The target is a tetracyclin repressor-like C-terminal domain-containing protein from Aeromicrobium.

Target sequence: MIDTAWDRLLDMIDHYADNPDRPVTVELEHTLAGLCVEAAREGSIDRELHMLATARWLSGLVAAHRVIRAMHPEVSPDDDLAVLRVIVTRWLHPARPGR

Starting binder sequence: MEEEEMEKVWDILMELVDKADEMDDDELIDLFKERADSISSEFAEEVLIIMFGLFLGAVLEAREKGGKIDKKKLKKYMEKEFKKVIKELEKEFN

A model of the two together, with the target as the first chain:
Amino acid sequence: MIDTAWDRLLDMIDHYADNPDRPVTVELEHTLAGLCVEAAREGSIDRELHMLATARWLSGLVAAHRVIRAMHPEVSPDDDLAVLRVIVTRWLHPARPGR
Amino acid sequence: MEEEEMEKVWDILMELVDKADEMDDDELIDLFKERADSISSEFAEEVLIIMFGLFLGAVLEAREKGGKIDKKKLKKYMEKEFKKVIKELEKEFN
């Protein structure tokens, strides 16, 4: 199901990581901050996070991912996305059974 | 000023390398978050974020192969990439 704010947050990050033509703007930061607030209300992420500052870091991670892709095109896109996903997931501390 | 920030970035990265065989993903990311707060320069922040991505990618690859982290090899990799990332970002900031 893609109804949760957490799912929409991950989809947004994947979309911007996969589409380097889409600019990383302050509007993305604001959208991500709103999704972080909603995800925290759902219990999906750490509600003690400063949401706008967190959104700024998430935008930075997307931008960094694009630089990494440009520097190392020989690395599989799936492998790079897996690293981005690990960082985002751990940064936000979602409730996850196991590890 | 920027030199001081770059020294902090390198020190953070070397601490991460030193802990790479002791800490799991959660612990490494928590350490990164804690240390990253000390960086105030936008340029230095961008370098640090890119380098952390490269660092964690290398660590995850090494773990996937079931080997221990070769800190000497990882440090050499990070040194090489650090210079490249700085050059790449200097083009964008100019």

All structures and binding effects here are computed, not measured.

Q: The binder's G53, in helix 3, only grazes the target's I68, V83 and I87. Does the G53M design gain or lose predicted affinity?

A: It gains. M53 packs against the target's L61, A64, H65, I68 and L84, probably filling a largely hydrophobic space that glycine leaves empty. This design becomes the incumbent, the best so far and the base for further edits.

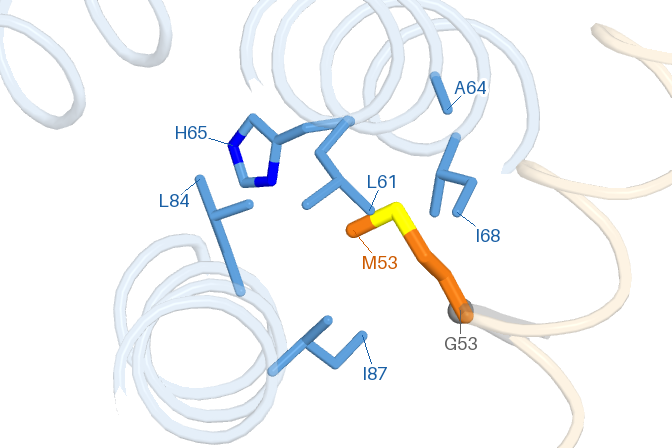
G53M near the target's L61, A64, H65, I68 and L84, with the old side chain gray, the new one orange and target residues blue. These views use one predicted model apiece and draw its polar contacts as dashes; the text follows the consensus of the predictions, so the two can differ.

Q: The binder's D26 forms a salt bridge with the target's R90. Binder I29 lies against target R90 and W91, binder K33 against target W91, and binder E81 hydrogen-bonds to target H72. Is predicted binding lower or higher after D26N, I29G, K33S and E81D?

A: Much lower, with no reliable binding mode. Removing a charge and shortening several contacting side chains may strip away too much. The incumbent stays.

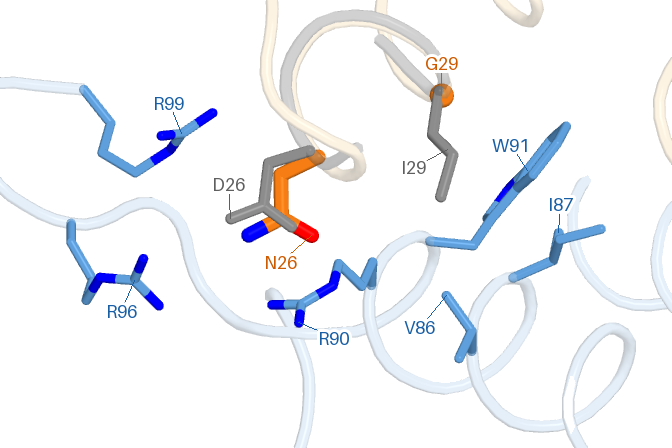
I29G and D26N, laid onto the earlier pose, near the target's V86, R90, W91 and R96.

Q: Binder E27 has no steady partner, while binder E45 pairs with target R56. Binder I50 meets target A64, V67 and I68, and binder V85 meets target M71. Is binding expected to get worse or better with E27Y, E45I, I50Y and V85W?

A: Far worse, so the edits are dropped. Y27 reaches target R99, and I45 trades the salt bridge for contact with target W57. Y50 touches target V67, I68 and M71, and W85 touches target V67 and M71. These large rings may crowd the same patch, though no edit is tested alone.

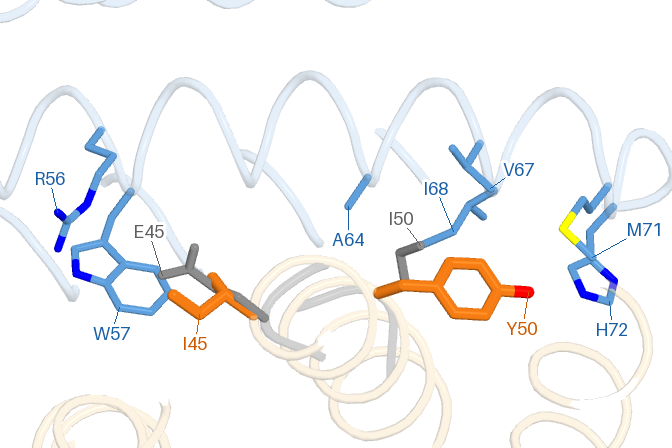
I50Y and E45I near the target's R56, W57, V67, I68 and M71.

Q: Binder D26 pairs with target R90, and binder I49 covers target W57, G60, L61 and A64. Binder G57 skims target V83, and binder V85 rests on target M71. Does a design with D26E, I49V, G57V and V85W gain or lose predicted affinity?

A: It loses heavily and is discarded. The complex is too uncertain to assign contacts. V85W appears in both this loss and the previous one, which makes it a suspect without proving it harmful.

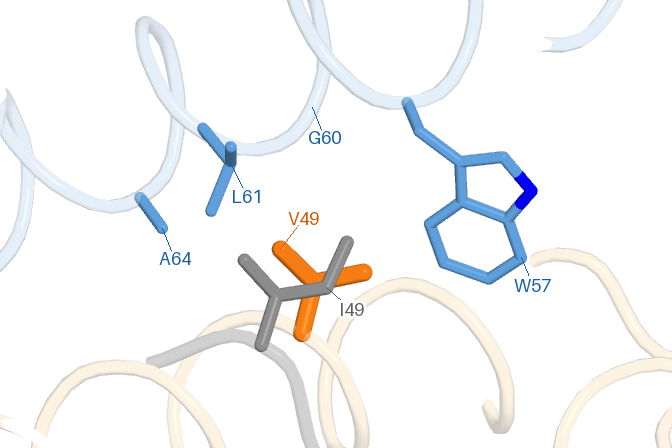
I49V near the target's W57, G60, L61 and A64.

Q: Binder K33 touches target W91, binder M53 nestles among target L61, I68 and their neighbors, binder L54 touches target I68, and binder V85 touches target M71. Is modelled binding lower or higher after K33L, M53A, L54T and V85Y?

A: Much lower, and no dependable pose emerges. Alanine probably reopens the space that methionine fills, although the other edits may contribute. None is kept.

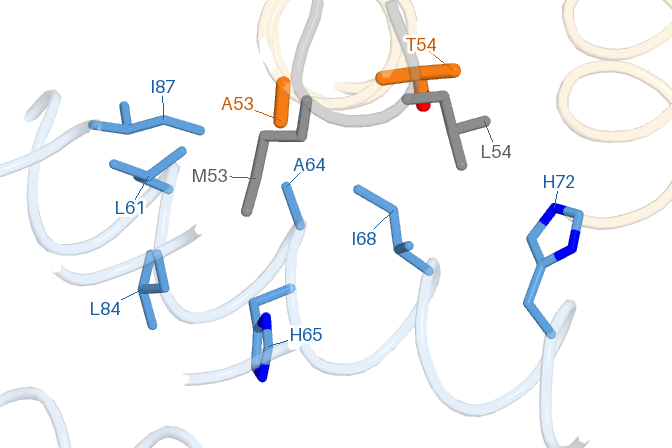
M53A and L54T near the target's L61, A64, H65, I68 and L84.

Q: Binder D26 and E45 form salt bridges with target R90 and R56, respectively. Binder F52 contacts target I87, and binder L54 contacts target I68. Does predicted binding get worse or better with D26N, E45Y, F52L and L54Y?

A: Far worse, again without a trustworthy pose, so the incumbent holds. Both acidic side chains go while the hydrophobic packing changes, and these effects cannot be separated.

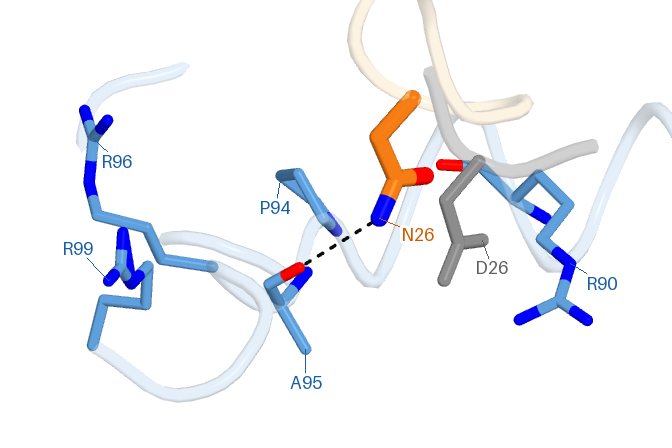
D26N near the target's R90, R96 and R99.

Q: Binder K33, in helix 2, lies against target W91, and binder I49 against target W57, G60, L61 and A64. Does the design with K33F and I49L gain or lose predicted affinity?

A: It gains, and both edits enter the incumbent. F33 contacts target W57, I87 and W91, while L49 keeps its former partners except A64. Binder F32 loses contact with the target's tryptophans, binder D30 gains a salt bridge to target R96, and binder L56 reaches target V83. An aromatic ring plausibly suits the tryptophan-lined surface better than lysine, but the gain belongs to the pair.

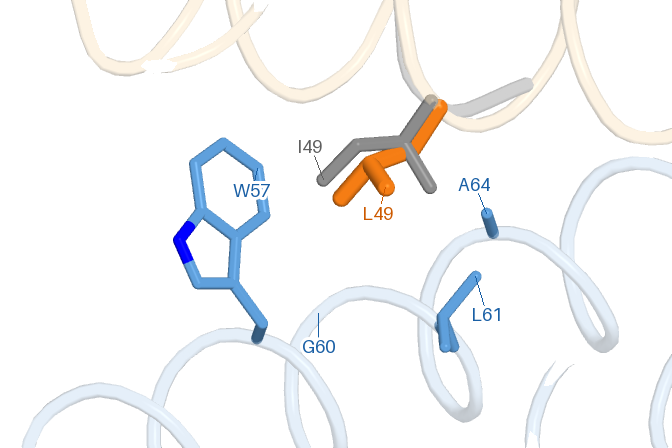
I49L near the target's W57, G60, L61 and A64.

Q: Binder E45 forms a salt bridge with target R56 and leans on target W57. Is predicted binding lower or higher after E45R?

A: Neither; it is essentially the same, and the incumbent stays. R45 still leans on W57 but puts a positive charge near R56. The salt bridge seems dispensable, perhaps because water competes for these charges.

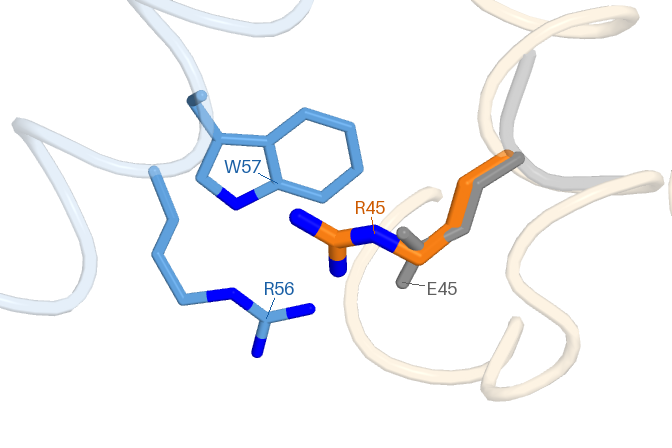
E45R beside the target's R56 and W57.

Q: Binder F33 touches target W57, I87 and W91, and binder F52 touches target I87. Is binding expected to get worse or better with F33T and F52M?

A: Far worse, and both edits are dropped. T33 retains only W91, and M52 merely brushes target L61, I87 and W91. Binder F32 and M53 pick up target W91 and I87, respectively, while binder E45 slips off target W57 and binder L56 off target V83. Losing both rings probably hollows out the hydrophobic core of the interface.

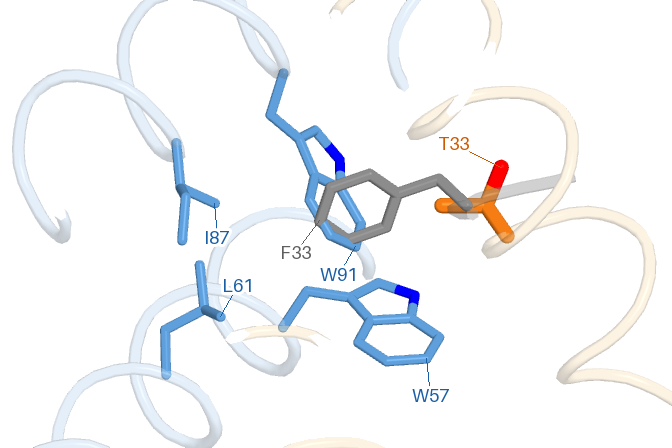
F33T near the target's W57, L61, I87 and W91.

Q: Binder L54 rests against target I68. Does the L54Q design gain or lose predicted affinity?

A: Neither, so the incumbent remains. Q54 still rests against I68, suggesting that glutamine's methylene groups can stand in for leucine here.

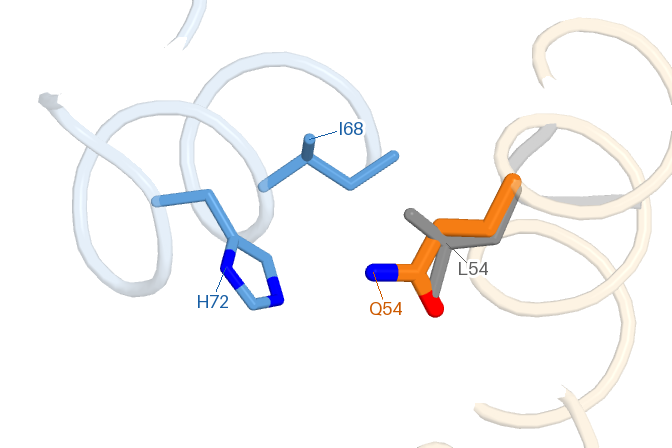
L54Q beside the target's I68 and H72.

Q: Binder F33 spans target W57, I87 and W91. Is modelled binding lower or higher after F33R?

A: Lower, so phenylalanine stays. R33 touches only W91, as lysine did. Binder I29 now meets target I87 and binder F32 meets target W91, apparently without making up the loss. This single edit supports the value of a hydrophobic ring at 33.

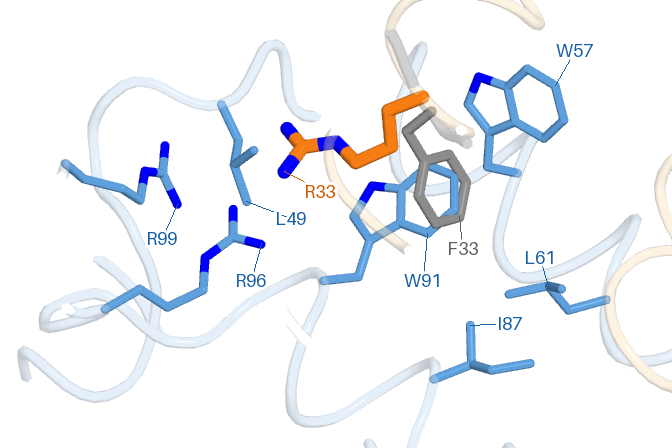
F33R near the target's W57, L61, I87 and W91.

Q: Binder F52 contacts target I87, and binder L54 contacts target I68. Does predicted binding get worse or better with F52V and L54Q?

A: Worse, and neither is kept. V52 has no lasting target contact, while Q54 keeps I68 and hydrogen-bonds to target H72. Since L54Q alone is neutral, the likely cause is that valine is too short to reach I87.

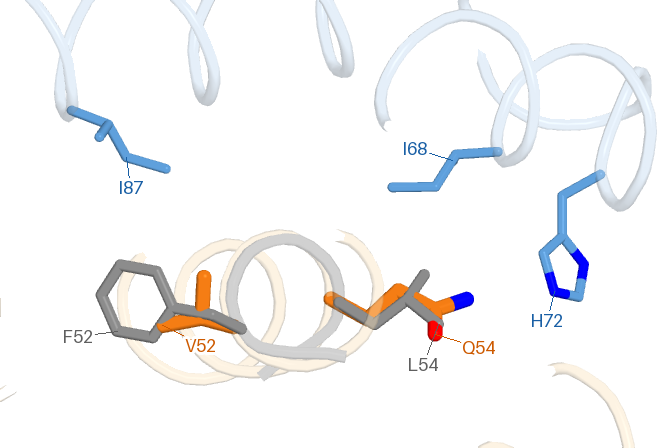
L54Q and F52V near the target's I68, H72 and I87.

Q: Binder E45 engages target R56 and W57, and binder E46 hydrogen-bonds to the backbone of target A64. Binder I50 meets target A64, V67 and I68, and binder L56 meets target V83 and I87. Does a design with E45R, E46L, I50V and L56M gain or lose predicted affinity?

A: It gains, and all four edits are carried forward. R45 keeps W57 despite the like charge of R56, and L46 packs against target A63 and A64. V50 retains isoleucine's partners, and M56 retains only I87. Leucine may suit the nonpolar alanine patch better than glutamate. E45R alone is neutral, which points to the other edits without singling one out.

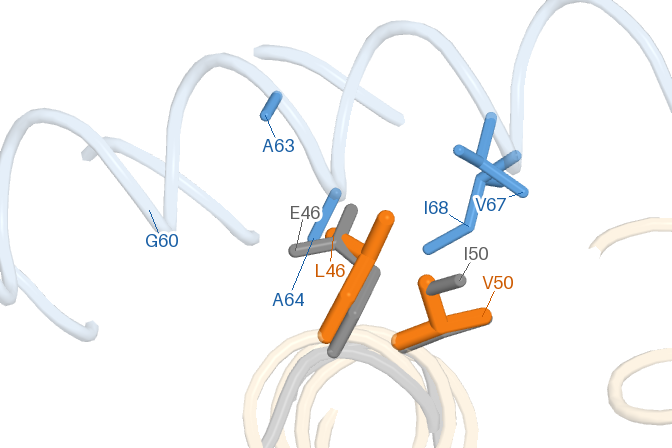
I50V and E46L near the target's A63, A64, V67 and I68.

Q: In this incumbent, binder L54 still touches target I68. Is predicted binding lower or higher after L54Q?

A: Essentially the same, so leucine stays. Q54 keeps I68 and hydrogen-bonds to target H72, and binder M53 adds target I87. The new bond may only repay the cost of pulling polar groups out of water.

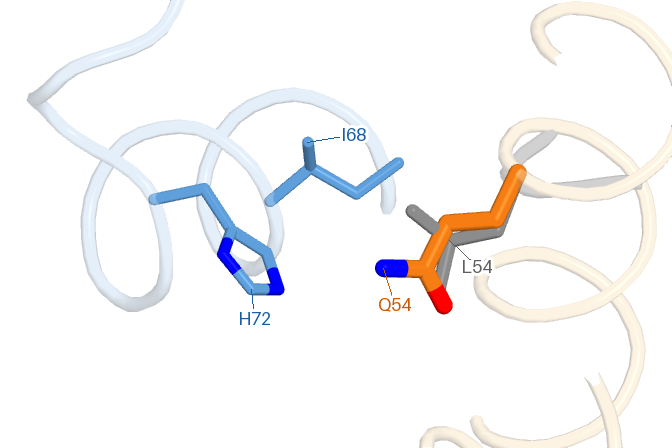
L54Q with the target's I68 and H72.

Q: Binder F33 touches target W57, I87 and W91. Binder A36 and R45 also touch target W57, with R45 near target R56, and binder V50 meets target A64, V67 and I68. Is binding expected to get worse or better with F33Y, A36M, R45V and V50Y?

A: Far worse, with no credible pose, and the design is dropped. Added bulk at 33, 36 and 50 may overfill the interface. Tyrosine at 50 now appears in two large losses, both times alongside other edits.

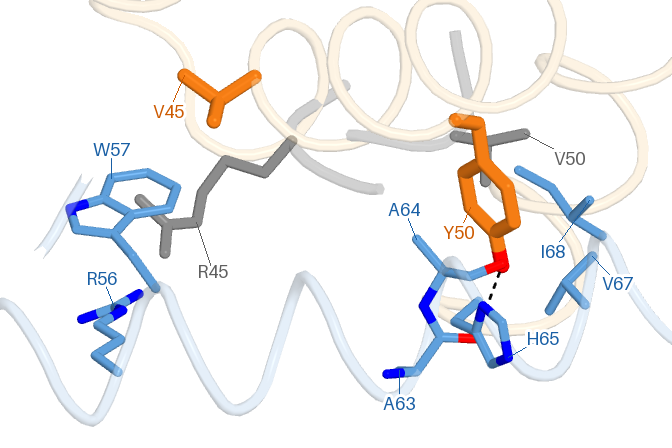
V50Y and R45V near the target's R56, W57, A64, V67 and I68.

Q: Binder E42 forms a salt bridge with target R56. Does the E42S design gain or lose predicted affinity?

A: Neither, and the incumbent stands. S42 has no steady target contact, which again suggests that pairing with R56 contributes little.

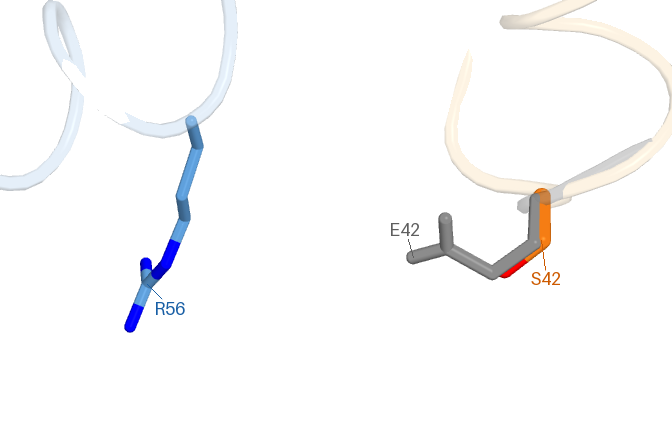
E42S beside the target's R56.

Q: Binder G57 lightly brushes target V83. Is modelled binding lower or higher after G57A?

A: About the same, so glycine is retained. A57 packs against V83, but one methyl group probably buries too little surface to matter.

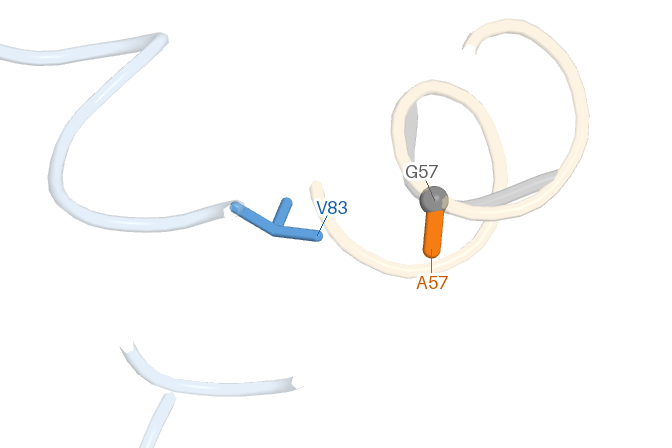
G57A beside the target's V83.

The best design overall carries K33F, E45R, E46L, I49L, I50V, G53M and L56M. It is predicted to bind far better than the start, with a confidently modelled interface.

Final binder sequence: MEEEEMEKVWDILMELVDKADEMDDDELIDLFFERADSISSEFARLVLLVMFMLFMGAVLEAREKGGKIDKKKLKKYMEKEFKKVIKELEKEFN

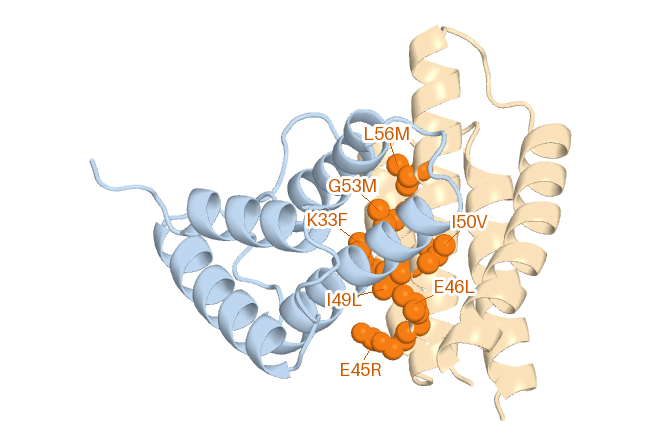
The whole final complex, with the target pale blue, the binder pale orange and side chains that differ from the start as orange spheres.

For this target, the predictions favor well-fitted hydrophobic packing from binder helices 2 and 3. The clearest preferences are methionine at binder 53, reaching toward target L61, I68 and L84, and phenylalanine at binder 33, against target W57, I87 and W91. Phenylalanine at binder 52 also appears valuable against target I87. Binder L46, L49 and V50 cover the target helix from W57 to I68, though their support comes only from combined edits. Binder D26 and D30 complement the target's arginine cluster of R90, R96 and R99, but neither is tested alone.

The predictions are indifferent to salt bridges with target R56, and tolerate glutamine at binder 54 and alanine at binder 57. They disfavor arginine at binder 33 and, less directly, small side chains at 33, 52 and 53. Large aromatics at binder 50 and 85 also warrant caution, since they appear only in combinations predicted to bind far worse.